# Side-chain substitutions in a minibinder against a RimJ/RimL N-acetyltransferase

## The starting interface

The starting design is a three-helix minibinder of 78 residues, modelled against a RimJ/RimL-family protein N-acetyltransferase from Hyphomicrobiales.

Target: MARKVYETMHSPLSDLTTDRLVLTPRRTRHLATLDHLKNDWEVVRMLAMPAWPFVQRSEQAEQDEGFHHLTVLCGKQIVGEVTVKRAGSGTPPRTMPRLGYFVGRPFWGRGYATEALAATVAAIFDRPGFGGDAPVERVGAGVFVDNPASRRVLEKLGFAKSGSYSLYCRARDSDVDVDDMQVTRSEFETVGGRTP

Starting design: SLEELAKEAQKTRRELVKLKKKEGKVSEELKEKIEEAKKTLKEKAEEFQKTYGSKFELEKAFNIIDNILYVFDQLILD

Co-folded model of the target and the binder:
Amino acid sequence: MARKVYETMHSPLSDLTTDRLVLTPRRTRHLATLDHLKNDWEVVRMLAMPAWPFVQRSEQAEQDEGFHHLTVLCGKQIVGEVTVKRAGSGTPPRTMPRLGYFVGRPFWGRGYATEALAATVAAIFDRPGFGGDAPVERVGAGVFVDNPASRRVLEKLGFAKSGSYSLYCRARDSDVDVDDMQVTRSEFETVGGRTP
Amino acid sequence: SLEELAKEAQKTRRELVKLKKKEGKVSEELKEKIEEAKKTLKEKAEEFQKTYGSKFELEKAFNIIDNILYVFDQLILD
Repeated sequence: MARKVYETMHSPLSDLTTDRLVLTPRRTRHLATLDHLKNDWEVVRMLAMPAWPFVQRSEQAEQDEGFHHLTVLCGKQIVGEVTVKRAGSGTPPRTMPRLGYFVGRPFWGRGYATEALAATVAAIFDRPGFGGDAPVERVGAGVFVDNPASRRVLEKLGFAKSGSYSLYCRARDSDVDVDDMQVTRSEFETVGGRTP
Repeated sequence: SLEELAKEAQKTRRELVKLKKKEGKVSEELKEKIEEAKKTLKEKAEEFQKTYGSKFELEKAFNIIDNILYVFDQLILD
């Protein structure tokens, strides 16, 4: 019993599972489908990083140390991606882990984003080493001010606005205003998030 | 302050993005300017953190700097 439970203990590299989804470390074979889903103006214009017209990524161009890239699967169907920038990553090192995500437009309106992010935030708080080397106090995410759907996803998980700033959005070729959203473990638990 | 560093870095990023658009491609001269701007921003941000530590209230500036450094990388790869 104890060894079986120990073998199923959370690890930074294990898949995340929900009622409908598996979030698994991104593999090279996932990139074509993920890129195809991003090759949609309504998706990419709400993301800071991808170019428009979309440029197909190489595995090396997407590889940043200290990031988790999770392909979101519903059955065998790739529906999106979640990125975790771990605390301590970046230059200068960030103070908290930060989320990015997208769901392909054909899969919008099904609750997949909320379900995927709930599992991800739970893993950040519950799995040692997943959100950073030290215990995580809070999780951050930016949302463009003109993206109320994404803001609502974050709010369902207990995130609240802590500030705002401006980022360059490559797809729009312009600076965009961003709400800085944050959640603590207790705030996440209050909305029904998982605890260790 | 780190916020002033982020503001100056945004100004530099806007200038380099504009220059790339004017030239149509990243020349060797433009690549050198981007690499220098990237190195300078990294060095100043690291120097600031060594001096003052990491704090939650500085997170906005960190997010801006992270975005700028990413944009510099992508300009070079494009």

All structures and changes in binding described here are computational predictions, not experimental observations.

Helix 3 supplies most of the interface, lying between the target's Thr91–Met96 loop and its Gly163–Tyr168 strand and reaching the basic target residues Lys85, Arg94, Arg98 and Arg170. Helix 2 rests against that loop. Helix 1 meets the target's Ser166, Tyr168, Asp173 and Asp175.

Each variant is built from and compared with the reference, the best design so far, which is initially the starting design.

## Helix 3 and its neighbours

The variant Phe56Met, Val71Ile, Asp78Glu ranks level with the reference, which is retained. Binder Met56 keeps contact with target Met96 but gives up Thr95 and Arg138. Binder Ile71 reaches target Arg170 as well as Tyr168, and binder Glu78 preserves the salt bridge to Arg170. These conservative changes may each be tolerated, or their effects may cancel.

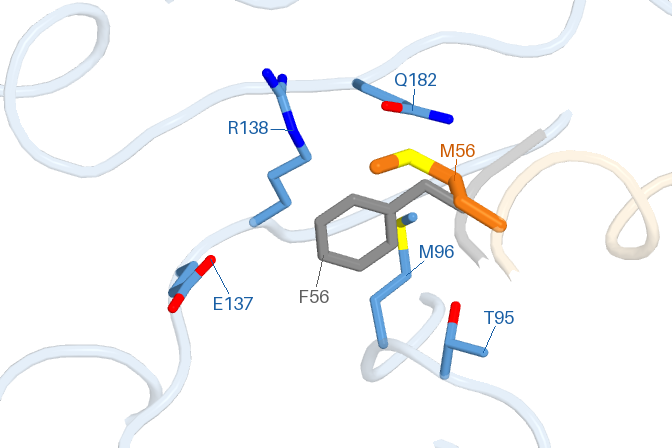
Phe56Met beside target Thr95, Met96 and Arg138, with the old side chain gray, the new one orange and target residues blue. The close-ups each come from a single predicted structure, whose polar contacts are dashed; the text goes by what most predictions agree on, which may be fewer bonds.

Lys55Arg with Ile64Tyr is predicted to impair binding. Binder position 55, which only grazed the target, now has no consistent partner. Binder Tyr64 leaves target Tyr165 for Ser166 through Tyr168 and hydrogen-bonds to Asp175, while the binder's Arg13 and Arg14 lose their salt bridges to that aspartate. The larger ring may be intruding on helix 1's site.

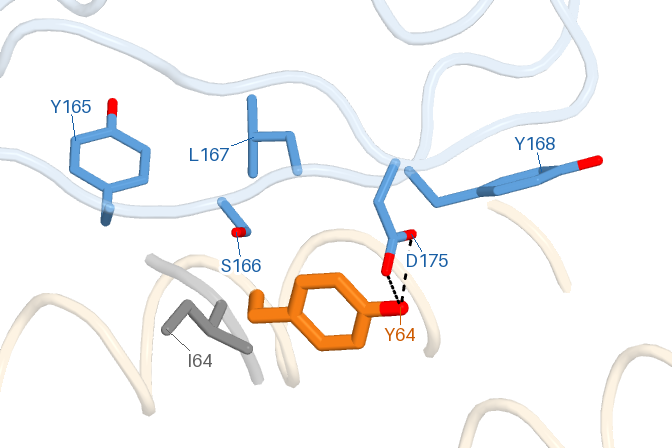
Ile64Tyr with target Tyr165 through Tyr168 and Asp175.

Combining Ile65Asn and Leu69Pro ranks far lower, and the model cannot place the binder reliably. Both original side chains lie by the target loop, Leu69 against Thr91 and Ile65 only loosely near Thr91 and Pro92. Proline lacks the backbone NH that a helix needs, so distortion of helix 3 is plausible, though the loss of nonpolar surface could also contribute.

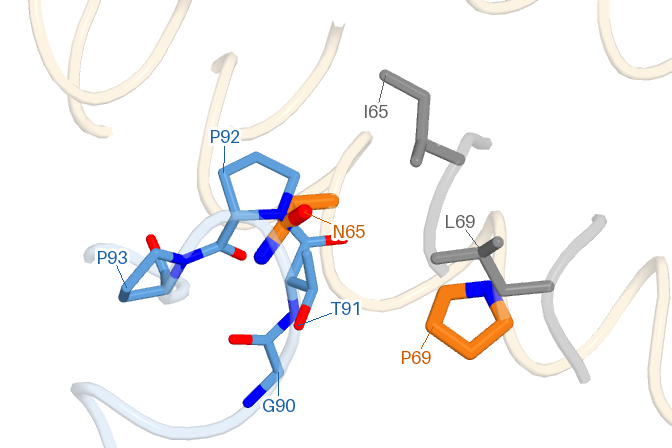
Ile65Asn and Leu69Pro, laid onto the reference pose, beside target Gly90 through Pro93.

Gln49Asp, Ser54Tyr and Asn63Gly together are predicted to be very harmful. Binder Tyr54 gains contact with target Pro93 and Thr95, but binder Asp49 largely withdraws from Pro92 and Pro93. Binder Gly63 has no side chain to hydrogen-bond with target Arg98 or cover Tyr165. Glycine also tends to destabilize helices, which may compound these losses.

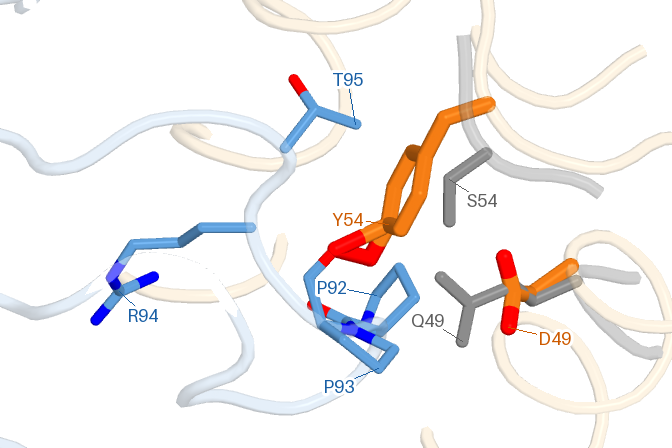
Ser54Tyr and Gln49Asp beside target Pro92 through Thr95.

## The Tyr165–Asp175 surface and the opposing loop

The pair Arg13Glu, Ile64Lys ranks lower than the reference. Binder Glu13 still touches target Tyr168, but the salt bridge to Asp175 is gone, leaving like charges nearby. Binder Lys64 exchanges contact with target Tyr165 for a hydrogen bond to the Ser166 backbone. As with tyrosine here, a polar gain may not repay the lost hydrophobic contact.

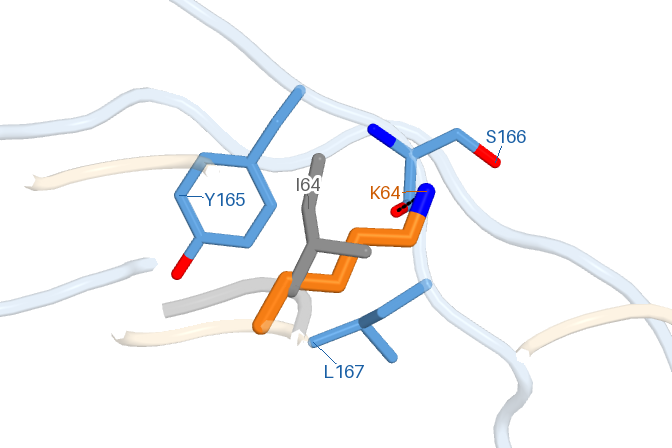
Ile64Lys with target Tyr165, Ser166 and Leu167.

With Asn63Phe and Tyr70Trp, predicted binding is impaired. Binder Phe63 lies against target Arg98, Tyr165 and Asp180 but cannot make asparagine's hydrogen bond to Arg98, suggesting that this charged site wants a polar partner. Binder Trp70 keeps the contact with target Met49, while binder Phe56 slips from target Thr95 and Met96.

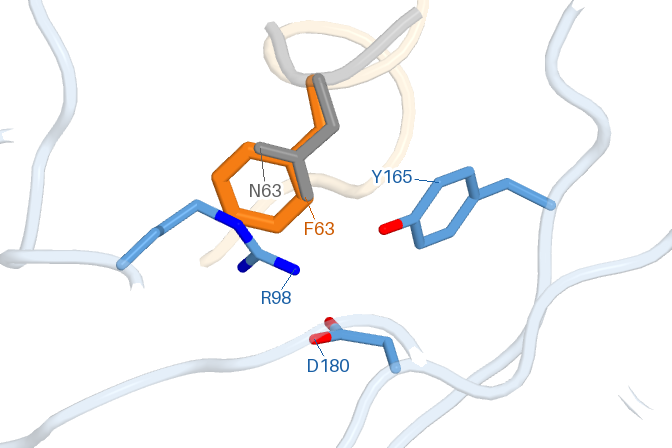
Asn63Phe with target Arg98, Tyr165 and Asp180.

A variant carrying Gln10Glu, Glu46Asp and Val71Ala ranks much lower and has no dependable binding mode. In the reference, these binder positions hydrogen-bond to the target's Ser166 backbone, touch its Thr91 and cover its Tyr168, respectively. Glutamate loses glutamine's hydrogen-bond donor and the other two side chains are shortened, so any of the three could be responsible.

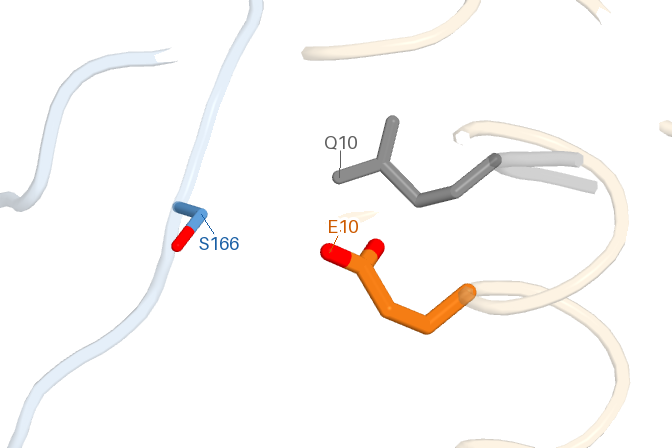
Gln10Glu beside target Ser166.

Arg13Lys plus Ala45Phe is predicted to impair binding severely, leaving the binder's placement uncertain. Lysine keeps the charge but lacks the flat guanidinium group of the arginine that engaged target Tyr168 and Asp175. Phenylalanine may be too bulky where binder Ala45 sat against target Pro92. The two effects cannot be separated.

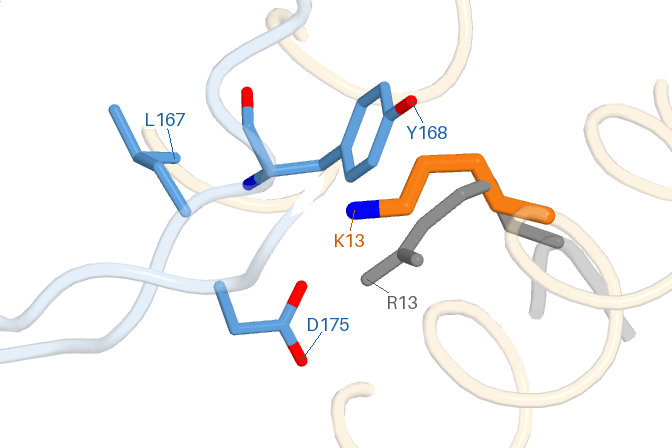
Arg13Lys with target Leu167, Tyr168 and Asp175.

Glu59Asn, Tyr70Phe and Val71Ser, made together, also rank far lower, without a trustworthy complex. Binder Glu59 had hydrogen-bonded to the backbone and side chain of target Thr95, which the shorter asparagine may not reach. Binder position 70 loses a hydroxyl near target Met49. Serine at binder position 71, like alanine, offers target Tyr168 less nonpolar surface than valine or isoleucine.

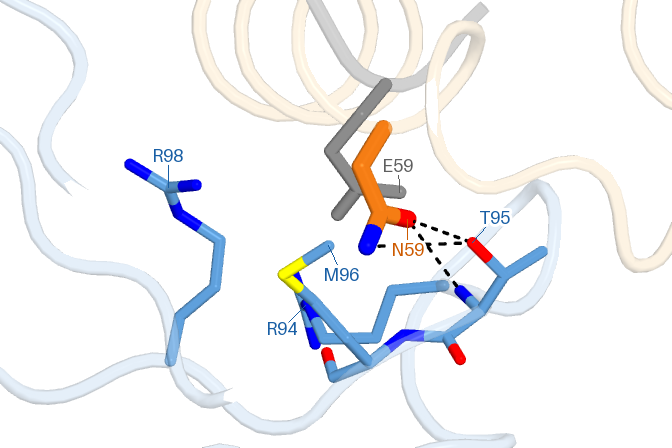
Glu59Asn with target Arg94, Thr95, Met96 and Arg98.

## The start of helix 3 and the basic patch

The combination Ser54Ile, Lys60Met, Phe62Met ranks higher and becomes the reference. Binder Ile54 rests on target Pro92, whereas serine scarcely reached the loop. Binder Met60 extends beyond target Tyr165 to Gly163, Ser164 and Asp180, and binder Met62 keeps Pro92 while exchanging Thr95 for Arg94. Binder Asn63 also gains a hydrogen bond to target Tyr165. A flexible, uncharged side chain may suit the strand better than lysine, although no substitution is tested alone.

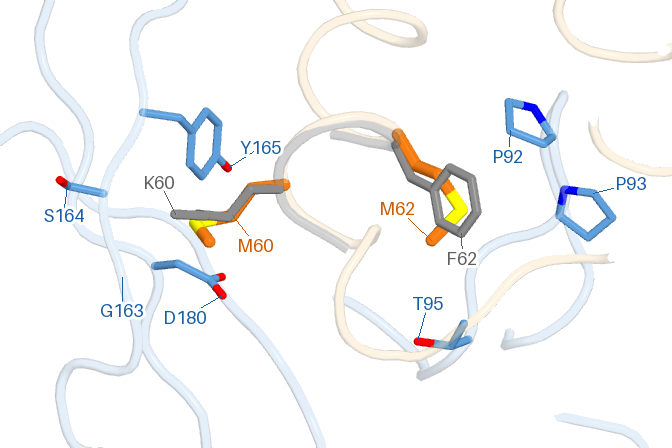
Lys60Met and Phe62Met with target Pro92, Pro93, Thr95, Gly163 through Tyr165 and Asp180.

Val17Ile with Phe56Tyr is predicted to improve binding, and both are carried forward. Binder Ile17 maintains the contact with target Tyr168. Binder Tyr56 keeps target Met96 and Arg138, trades Gln182 for Thr95 and adds a hydrogen bond to Glu137. The hydroxyl plausibly helps by reaching a polar partner without sacrificing the ring.

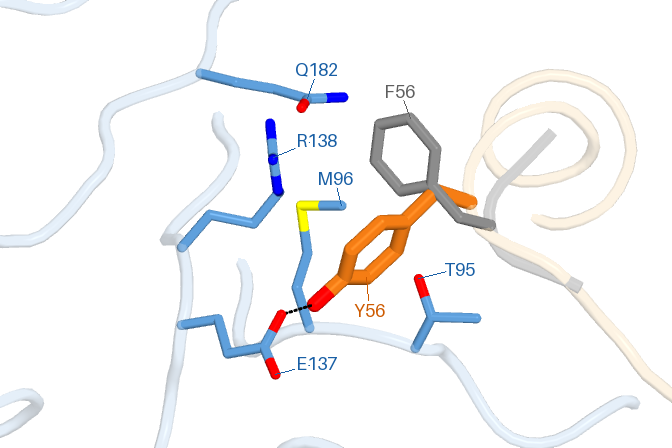
Phe56Tyr with target Thr95, Met96, Glu137 and Arg138.

Introducing Gln49Ile, Asn63Asp and Asp66Glu is predicted to be helpful, and this variant becomes the reference. Binder Ile49 stays on target Pro93. Binder Asp63 forms salt bridges with target Arg94 and Arg98 and keeps the hydrogen bond to Tyr165. The longer binder Glu66 retains salt bridges to target Lys85 and Arg94 and now also lies against Lys85, while binder Glu59 gains a salt bridge to Arg94. Better charge complementarity is a likely explanation, consistent with the lower ranks of variants bearing glycine or phenylalanine at position 63.

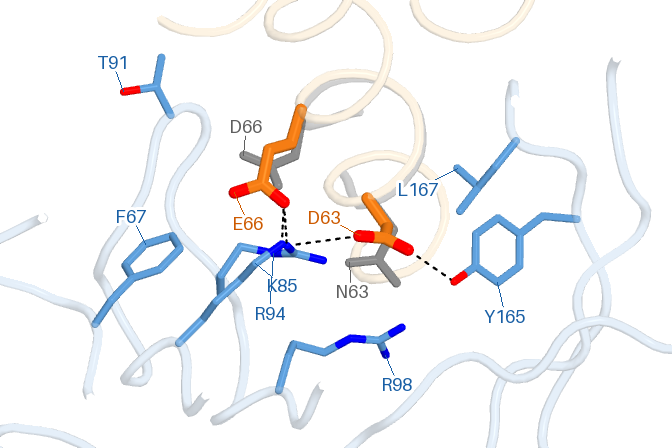
Asn63Asp and Asp66Glu with target Lys85, Arg94, Arg98 and Tyr165.

## Charged contacts on helices 1 and 3

Arg13Glu paired with Ile17His ranks far below the reference. Binder His17 adds a hydrogen bond to target Tyr168, but binder Glu13 loses the Asp175 salt bridge and nearly all contact with Tyr168. Binder Glu59 also loses its salt bridge to target Arg94. Charge reversal at position 13 again accompanies a decline, though histidine may share the blame.

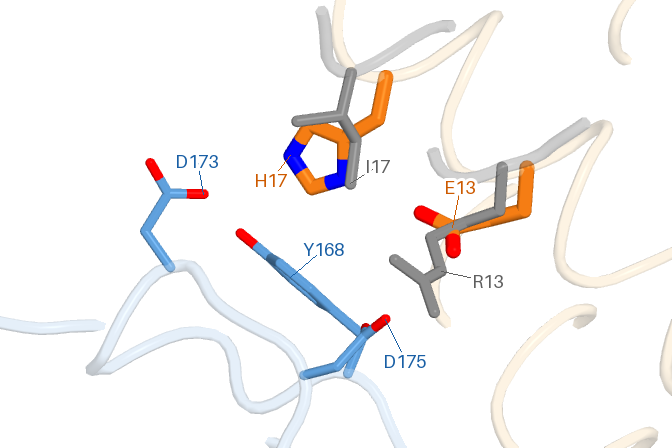
Ile17His and Arg13Glu with target Tyr168, Asp173 and Asp175.

For Glu59Tyr, Ile65Asp and Glu66Gln, the predicted harm is large, and no reliable arrangement emerges. The variant removes carboxylates that paired with target Lys85, Arg94 and Arg98, and puts a charge where isoleucine touched target Pro92. Either change could reasonably disrupt the interface.

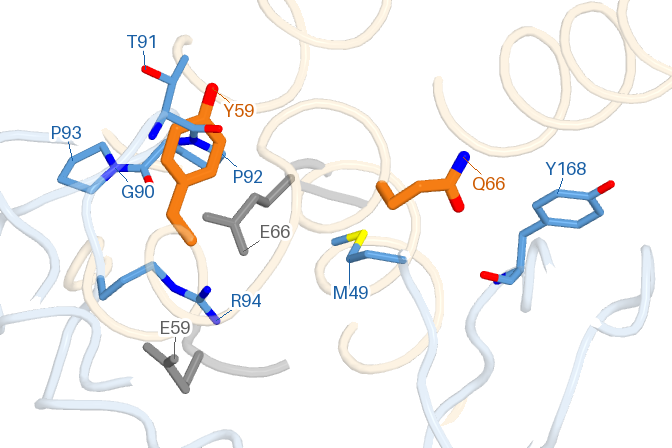
Glu66Gln and Glu59Tyr, laid onto the reference pose, with target Met49, Gly90 through Arg94 and Tyr168.

Arg13Tyr together with Gln74His ranks lower. Binder Tyr13 still covers target Tyr168, but its link to Asp175 is a hydrogen bond in place of a salt bridge. Binder His74 gains a hydrogen bond to target Arg170, and binder Asp78 regains its salt bridge there. These gains apparently do not make up for replacing the arginine.

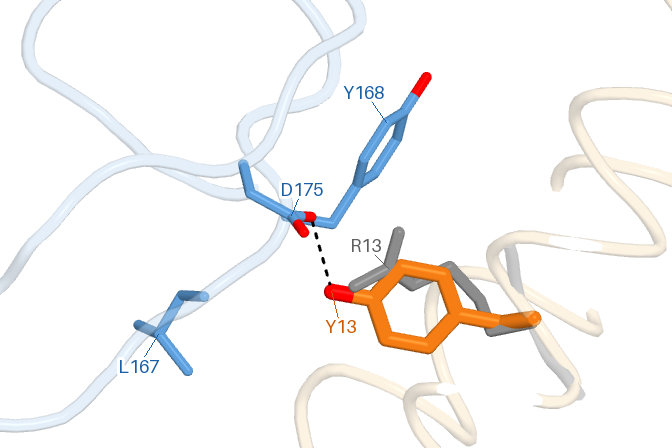
Arg13Tyr with target Leu167, Tyr168 and Asp175.

## The complete interface

The best design carries Val17Ile, Gln49Ile, Ser54Ile, Phe56Tyr, Lys60Met, Phe62Met, Asn63Asp and Asp66Glu. It ranks far higher than the starting design, and its interface is predicted with confidence.

Final design: SLEELAKEAQKTRRELIKLKKKEGKVSEELKEKIEEAKKTLKEKAEEFIKTYGIKYELEMAMDIIENILYVFDQLILD

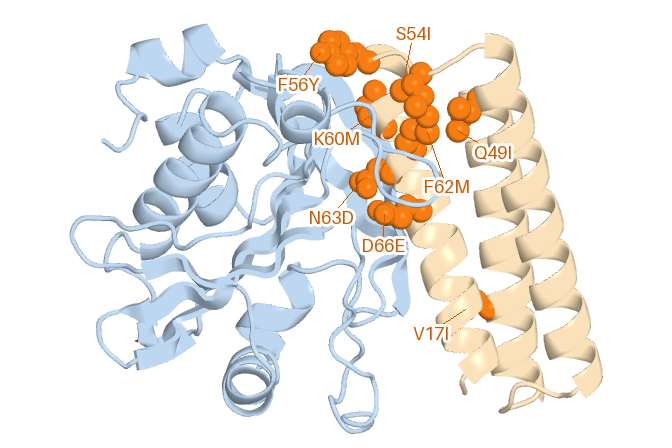
The final complex, with the target pale blue, the binder pale orange and side chains that differ from the start as orange spheres.

Because substitutions are made in groups, preferences at single positions remain inferences. The predictions favor acidic side chains at binder positions 59, 63 and 66, facing the target's Lys85, Arg94 and Arg98, and arginine at binder position 13, beside target Tyr168 and Asp175.

Around these charges, they favor medium-sized nonpolar binder residues: Ile49, Ile54, Met62, Ile65 and Leu69 along the target's Thr91–Thr95 stretch, Met60 and Ile64 at target Tyr165, and Ile17 with valine or isoleucine at position 71 against target Tyr168. Tyrosine at binder position 56 suits target Met96 and Glu137.

The predictions argue against proline or glycine within helix 3, replacing the binder's Arg13 or Glu59, or shrinking its Val71. They also disfavor bulky rings at binder positions 45, 63 and 64, and polar residues at position 65, even where a lower-ranking variant offers a new hydrogen bond.